# Designing a nanobody against RepB

The target is the bacterial plasmid replication protein RepB, or possibly one domain of it: MRLKMLKELFSAGVLRGATVIPSGNDQSAWKLMVHKLSGESVAVTVAAKPEDKIYIRLNAALMDAHRLGFRDVAVQLPEEFEREDSQRTGPLR

The starting binder is a nanobody (VHH): QVQLQESGGGLVQPGGSLRLSCAASGTSRRIPYMGWYRQAPGKERELVASIDAFDRAAYAESVEGRFTISRDNVKNTLYLQMNSLKPEDTAMYYCRDNIYGSWGQGTQVTVSS

The two are predicted to dock like this:
């Protein structure tokens, strides 16, 4: 669902929350899931396309959640979690 | 892939109680958003109760005050405590991963004299 529509739903008071999850294809990429009071969850999409928006940086997903109006956001970390800094290949510190 | 398995359904008299369980396997992580749904014959599947990543519960108006959703993070198990059961609560009950949309197979609850 597009950010514009989700912002309207947030203003209507029908959104419950948001969760950032791994994209499933790349451990350094994320999706933003938005939860409706109905129990349905929808991914944020790229503009008017049905494609899920893939965030390369965790902060970018959090900024979109903040733009929608969320202040409490859950993050599901992957089992193996690398730094988003692509210049570094070692274990996280 | 998360797999969900419900249990605890059965036959109970009006006013009775049941506790449903939903065991999640295929992941060691807690599923952030889960729900219990039910489907009576000839009706659409409806949300009964849900729990979010912050353990905040929400309920359908028809069950509020009678049903309690909870979970055990150690066992990775979702629960539905059903008290003061009515014939109208008769349905197949399903648990769902509300993030990825995975369903369990369901457990039958029948409230009858």
């Amino acid at each position: 669902m597009r950010l514009k529509m989700l912002k309207e739903l947030f203003s209507a008071g029908v959104l419950r929350g948001a969760t950032v999850i791994p994209s499933g294809n790349d451990q350094s990429a994320w999706k933003l899931m938005v939860h409706k009071l109905s129990g349905e969850s929808v991914a944020v999409t790229v503009a008017a396309k049905p494609e899920d928006k893939i965030y390369i940086r965790l902060n970018a997903a959090l900024m979109d959640a903040h733009r929608l109006g969320f202040r409490d956001v859950a993050v599901q970390l992957p089992e193996e979690f690398e730094r988003e800094d692509s210049q570094r290949t070692g274990p996280l510190r | 892939q998360v797999q969900l398995q419900e249990s605890g359904g059965g036959l109970v008299q009006p006013g009775g109680s049941l506790r449903l369980s939903c065991a999640a396997s295929g992941t060691s992580r807690r599923i952030p958003y889960m729900g219990w749904y039910r489907q009576a014959p000839g009706k659409e599947r409806e949300l009964v109760a849900s729990i979010d990543a912050f353990d905040r519960a929400a309920y359908a108006e028809s069950v509020e005050g009678r049903f309690t959703i909870s979970r055990d993070n150690v066992k990775n198990t979702l629960y539905l405590q059903m008290n003061s059961l009515k014939p109208e609560d008769t349905a197949m009950y399903y648990c769902r991963d509300n993030i990825y949309g995975s369903w369990g197979q369901g457990t039958q609850v029948t409230v009858s004299s």

The site includes the target's strand residues R16, T19, I21, H35 and G39 to S41, along with a loop stretch from D72 to E79. The nanobody faces it with its binding loops, CDR1, CDR2 and CDR3. Numbering is sequential along each chain and follows no antibody scheme.

Every structure and binding effect described here is computed, not measured. Each mutant is made from the best design so far and compared with it, and its mutations are dropped unless noted.

## The binder residues around target R16

What does S50→G do in CDR2?

Result: The mutation is predicted to impair binding. Binder S50 hydrogen bonds to target R16 through both backbone and side chain, whereas the glycine mutant has no reliable pose. Losing the hydroxyl and loosening the backbone could both contribute.

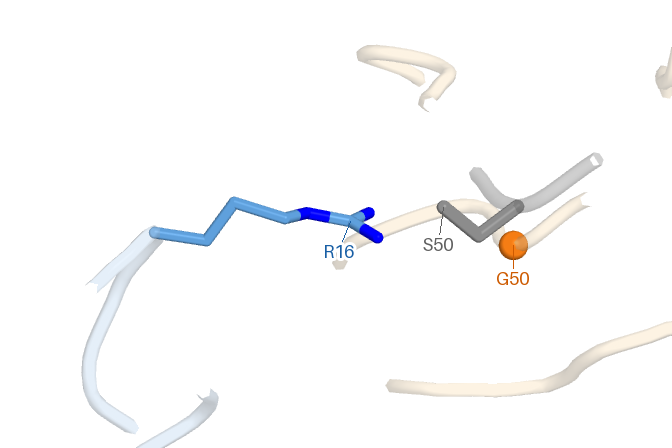
S50→G beside target R16, with the old side chain in gray, the new one in orange and target residues in blue. Each close-up shows one of several predicted models, with close polar atoms joined by dashes; the text counts only contacts that most of the models share.

How does Y33→T fare in CDR1?

Result: This mutant is expected to be a weaker binder. The tyrosine lies against target R16, H35 and G39 and hydrogen bonds to the backbone of K36. With threonine, the binder cannot be placed with confidence. Threonine also has a hydroxyl, but probably lacks the reach and broad face of the ring.

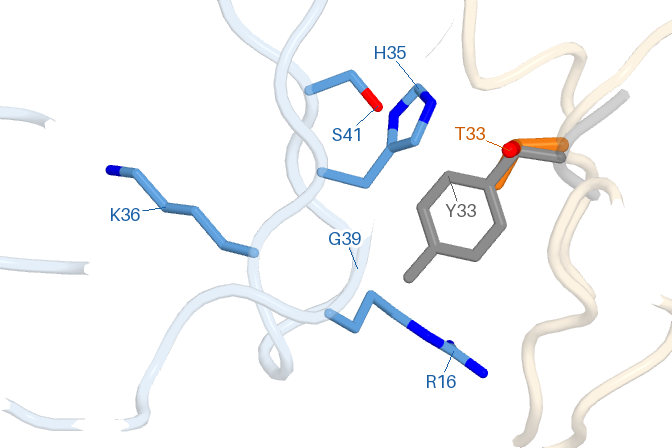
Y33→T with target R16, H35, K36 and G39.

What follows from R56→Q in CDR2?

Result: Predicted binding is about the same. Position 56 hydrogen bonds to target R16 through its own backbone, and glutamine keeps that bond. The positive side chain therefore seems dispensable.

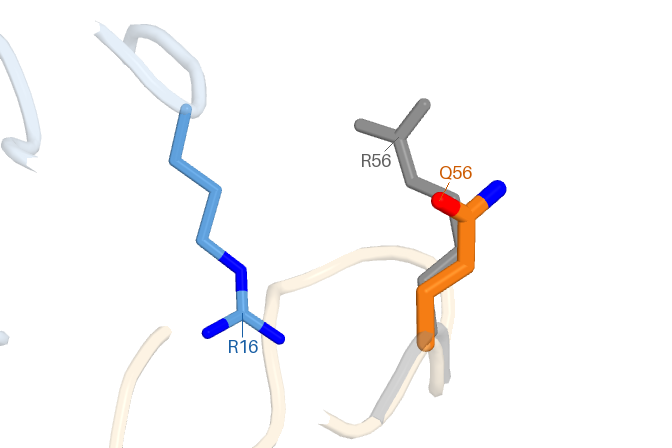
R56→Q near target R16.

What about A58→V, also in CDR2?

Result: The mutant scores about level with the best design so far. Alanine only grazes target R16, while the larger valine rests against it. Binder Y33 gains a hydrogen bond to that arginine and binder R29 meets target Q76, but binder D52 loses its packing against the arginine. The contacts shift without a net benefit.

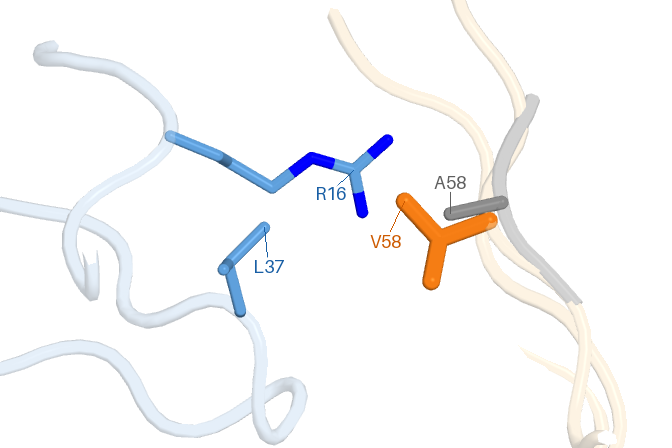
A58→V with target R16 and L37.

## CDR3 and the neighboring loops

What happens when CDR3 takes N98→M and G101→Q together?

Result: The pair is predicted to stabilize the complex, and both mutations are carried forward in the new best design so far. Methionine keeps the backbone hydrogen bond from position 98 to target S41 and adds packing on target G39, whose lack of a side chain leaves room for a close approach. G101 has no lasting contact, but glutamine reaches target S41, lying against it and hydrogen bonding to its backbone.

Elsewhere, binder I99 picks up target T19. Binder Y33 trades its contacts with target K36 and G39 for a hydrogen bond to target R16, and binder D52 packs less on that arginine while keeping its salt bridge. Fuller coverage of this strand may explain the gain, though this mutant cannot divide the credit.

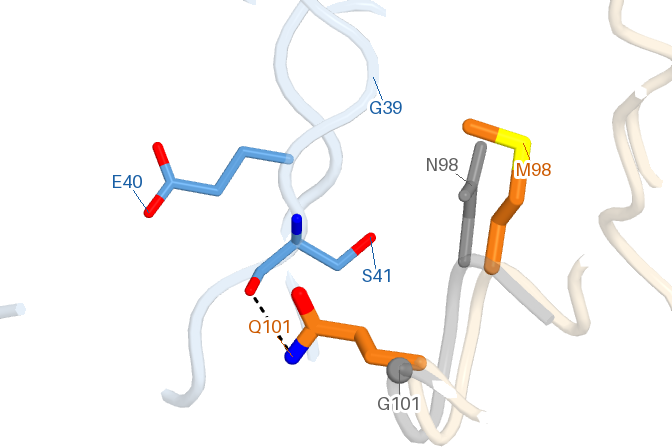
N98→M and G101→Q with target G39, E40 and S41.

How does the design respond to Y33→N in CDR1 with F54→L in CDR2?

Result: It is expected to be a much weaker binder. Y33 sits on target R16 and H35, and F54 covers target D72 and V73. With both rings replaced, no dependable pose emerges. Lost aromatic surface is a plausible cause, at either position or both.

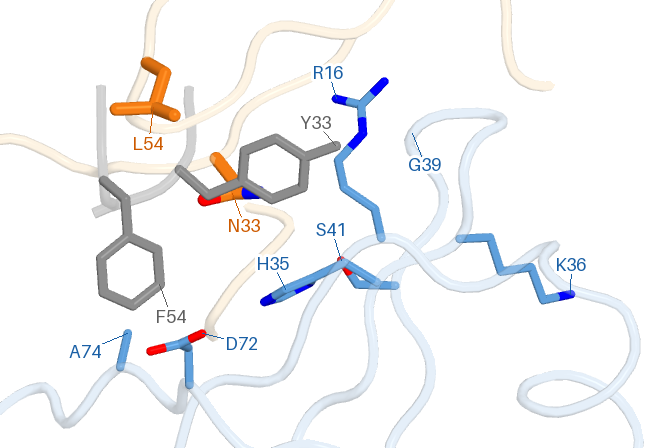
Y33→N and F54→L with target R16, H35, D72 and A74.

What comes of R29→Y in CDR1 with the reversion M98→N in CDR3?

Result: The combination is predicted to destabilize the complex. Tyrosine leans on target Q76 as the arginine does. Asparagine keeps the backbone bond to target S41 but gives up the packing on G39, and binder Y33 loses its hydrogen bond to target R16. The lost contacts cast more suspicion on position 98.

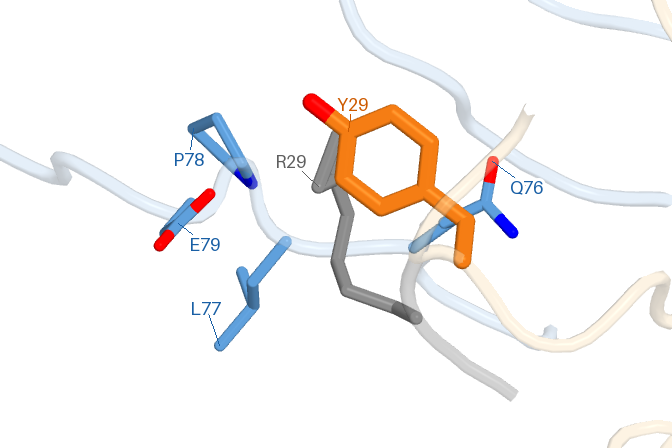
R29→Y beside target Q76, P78 and E79.

How does A58→V fare now that CDR3 carries M98 and Q101?

Result: Predicted binding is essentially unchanged. Valine again turns a glancing contact with target R16 into closer packing. An added contact need not mean a better design.

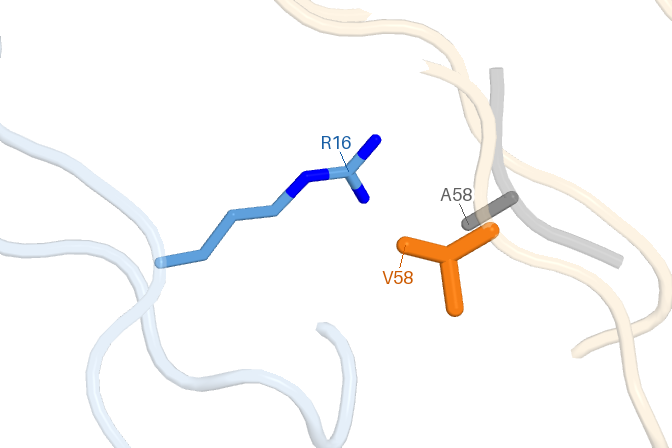
A58→V beside target R16.

What do Y100→N and Q101→S do in CDR3?

Result: This mutant scores below the best design so far. Y100 rests on target I21 and hydrogen bonds to target Q76, while Q101 holds target S41. Neither replacement keeps a steady contact. Both are polar, but probably too short to span the gap.

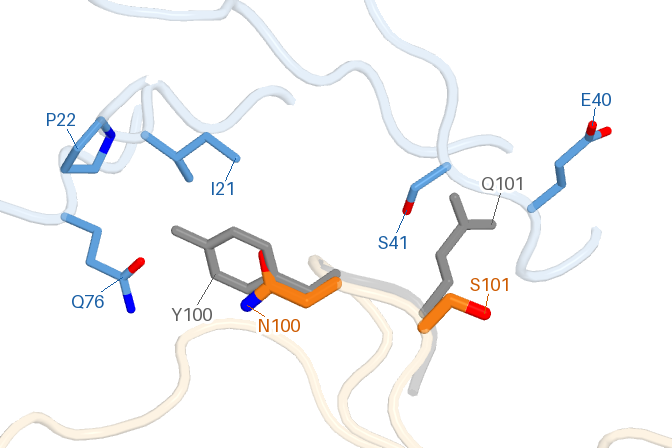
Y100→N and Q101→S with target I21, S41 and Q76.

What is the effect of I31→G in CDR1 with S50→K in CDR2?

Result: Together they are predicted to impair binding severely. I31 only brushes target Q76, S50 hydrogen bonds to target R16, and the mutant has no trustworthy pose. Lysine would put a long, positive side chain beside a positive arginine, while glycine may loosen CDR1. Either could be responsible.

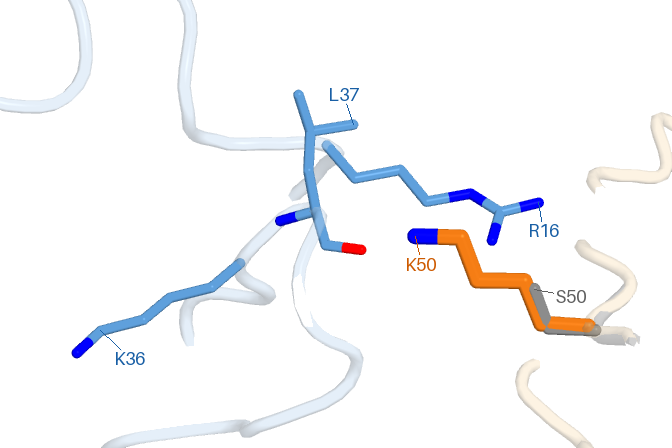
S50→K, laid onto the earlier design's pose, with target R16, K36 and L37.

What does R29→Y do on its own?

Result: Little change in binding is predicted. Both side chains pack on target Q76, so this CDR1 position apparently does not need its charge. That points to M98→N as the costly half of the earlier pair, and suggests that methionine earns its place.

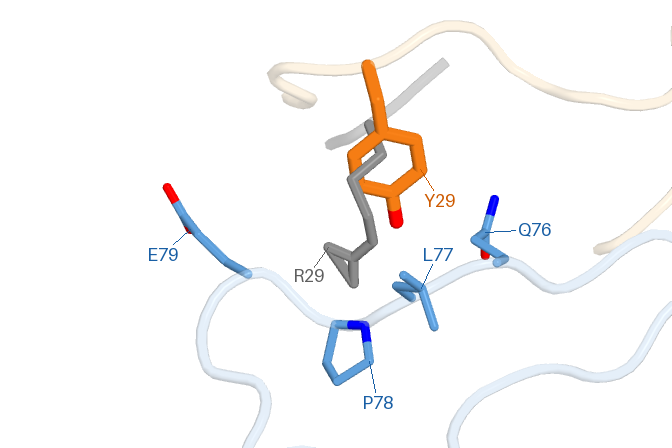
R29→Y with target Q76, P78 and E79.

How do D52→G in CDR2 and Y100→L in CDR3 fare?

Result: The pair is predicted to destabilize the complex greatly, and the pose becomes uncertain. Glycine cannot replace the salt bridge from D52 to target R16. Leucine might still suit the nonpolar target I21, but cannot make tyrosine's hydrogen bond to target Q76. The two effects cannot be separated here.

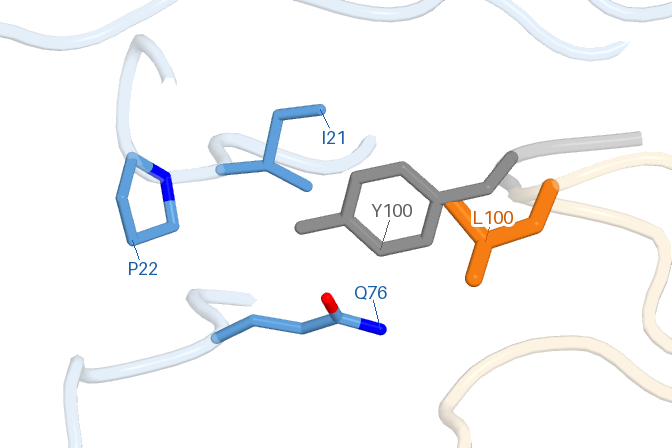
Y100→L with target I21, P22 and Q76.

## CDR2 and its partners across the site

What happens with F54→L alone?

Result: The mutant is expected to bind more weakly. Phenylalanine covers target D72 and V73, whereas leucine reaches only D72, and renewed packing of binder D52 on target R16 does not make up for it. A flat ring seems to fit this loop better. Since the pose survives, Y33→N probably added to the larger loss in the earlier pair.

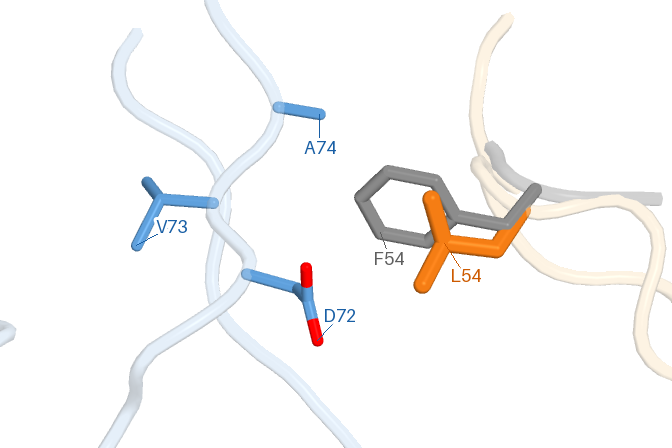
F54→L with target D72, V73 and A74.

And A53→L, one position along?

Result: It scores far below the best design so far. Alanine makes only slight contact with target A74, yet with leucine no convincing pose is found. The contacts alone do not explain this. There may be no room for a larger side chain, or it may distort CDR2.

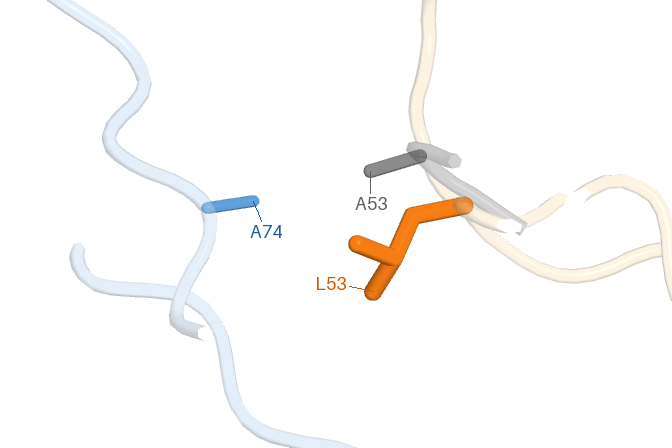
A53→L beside target A74.

What do F54→Y and A58→G do together in CDR2?

Result: A much weaker binder is expected, with no well-defined pose. Tyrosine adds a hydroxyl to the ring that covers target D72 and V73, where it may be hard to accommodate. Glycine removes a light touch on target R16 and makes the backbone more flexible. Neither mutation can be blamed alone.

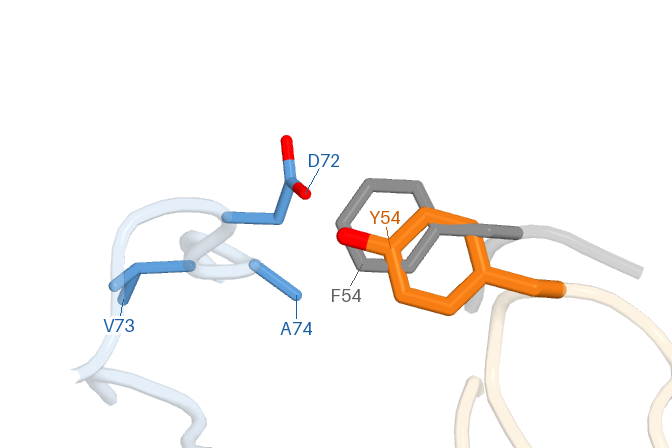
F54→Y with target D72, V73 and A74.

What about A58→W in CDR2 with Y100→Q in CDR3?

Result: These mutations are predicted to impair binding. Despite its size, tryptophan makes no more contact with target R16 than alanine does. Glutamine only skims target I21 and Q76, losing the tyrosine's packing and hydrogen bond. That loss is the likelier cause, although it is not isolated.

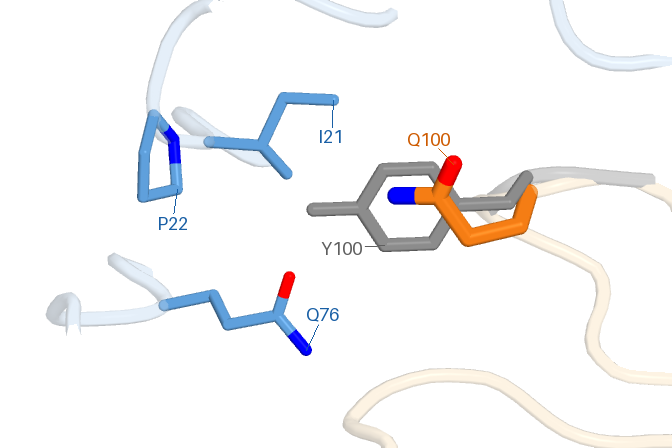
Y100→Q with target I21, P22 and Q76.

How does the design take Y33→F in CDR1 with D52→N in CDR2?

Result: The predicted complex is far less stable, and its pose is unreliable. Both mutations roughly preserve shape, but phenylalanine lacks the hydroxyl that bonds to target R16, and asparagine lacks the charge for the salt bridge to it. Shape alone seems insufficient around this arginine, though either loss could dominate.

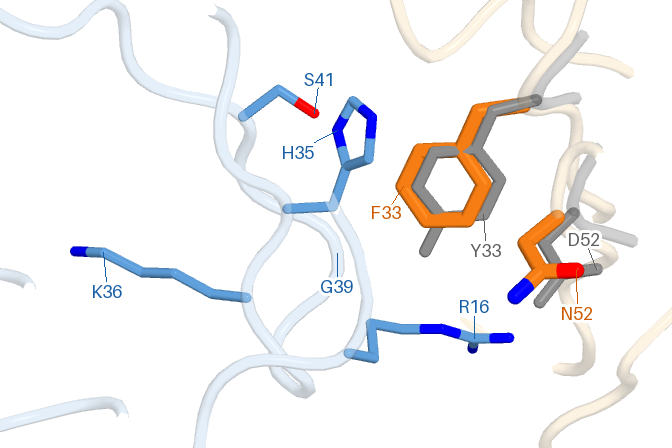
Y33→F and D52→N with target R16, H35 and K36.

## CDR1 beside target Q76

What does P32→L do?

Result: The mutation is predicted to improve binding greatly, and it is carried forward in the new best design so far. Proline at this stage only grazes target T19 and Q76, while leucine packs against Q76. Its longer nonpolar side chain may fill a gap, and removing proline may let CDR1 settle. The change in contacts is modest for so large a gain.

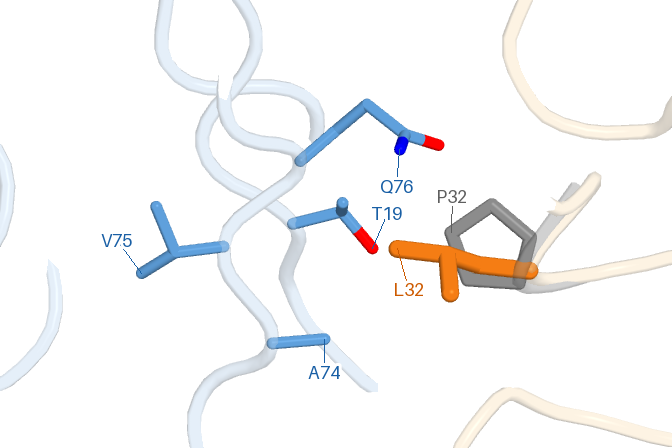
P32→L with target T19, A74, V75 and Q76.

What follows from L32→Y in CDR1 with S50→T in CDR2?

Result: This mutant scores below the best design so far. Tyrosine still packs on target Q76, threonine still hydrogen bonds to target R16, and binder Y100 regains a hydrogen bond to target Q76 that the L32 design lacks. The contacts do not account for the drop, though extra bulk at either position might.

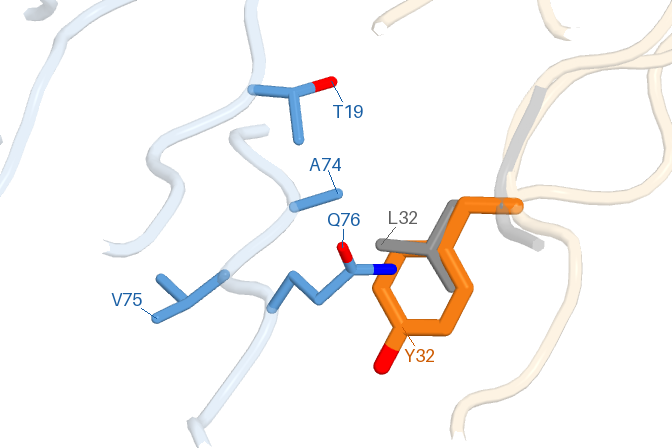
L32→Y with target T19, A74, V75 and Q76.

## The resulting design

The best design overall carries P32→L, N98→M and G101→Q: QVQLQESGGGLVQPGGSLRLSCAASGTSRRILYMGWYRQAPGKERELVASIDAFDRAAYAESVEGRFTISRDNVKNTLYLQMNSLKPEDTAMYYCRDMIYQSWGQGTQVTVSS

It is expected to be a much stronger binder than the start, with moderate confidence in the modelled interface.

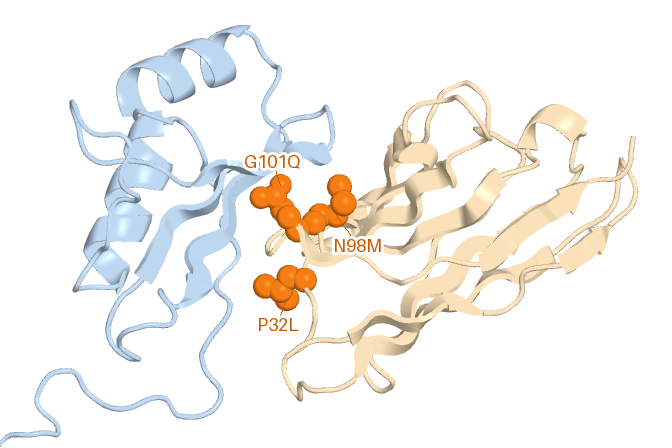
The whole final complex, with the target in pale blue, the binder in pale orange and the side chains that differ from the start as orange spheres.

## What RepB wants from a binder

The predictions favor a polar cradle for target R16: a small hydroxyl side chain at binder position 50, an acidic one at 52, and a tyrosine at 33 that also covers target H35. The evidence for D52 comes only from paired mutations.

Around that center, they favor close packing. Leucine at binder position 32 meets target Q76, and phenylalanine at 54 covers target D72 to A74. In CDR3, I99 and the ring of Y100 lie on target I21, while the long side chains of M98 and Q101 reach target G39 and S41.

Binder position 29 tolerates tyrosine, 56 glutamine and 58 valine, all without predicted gain. The predictions argue against bulk at 53, smaller replacements for the rings at 33 and 54, and glycine at 50. Less certainly, they also disfavor shortening the contacting CDR3 side chains or putting a positive charge at 50, next to target R16.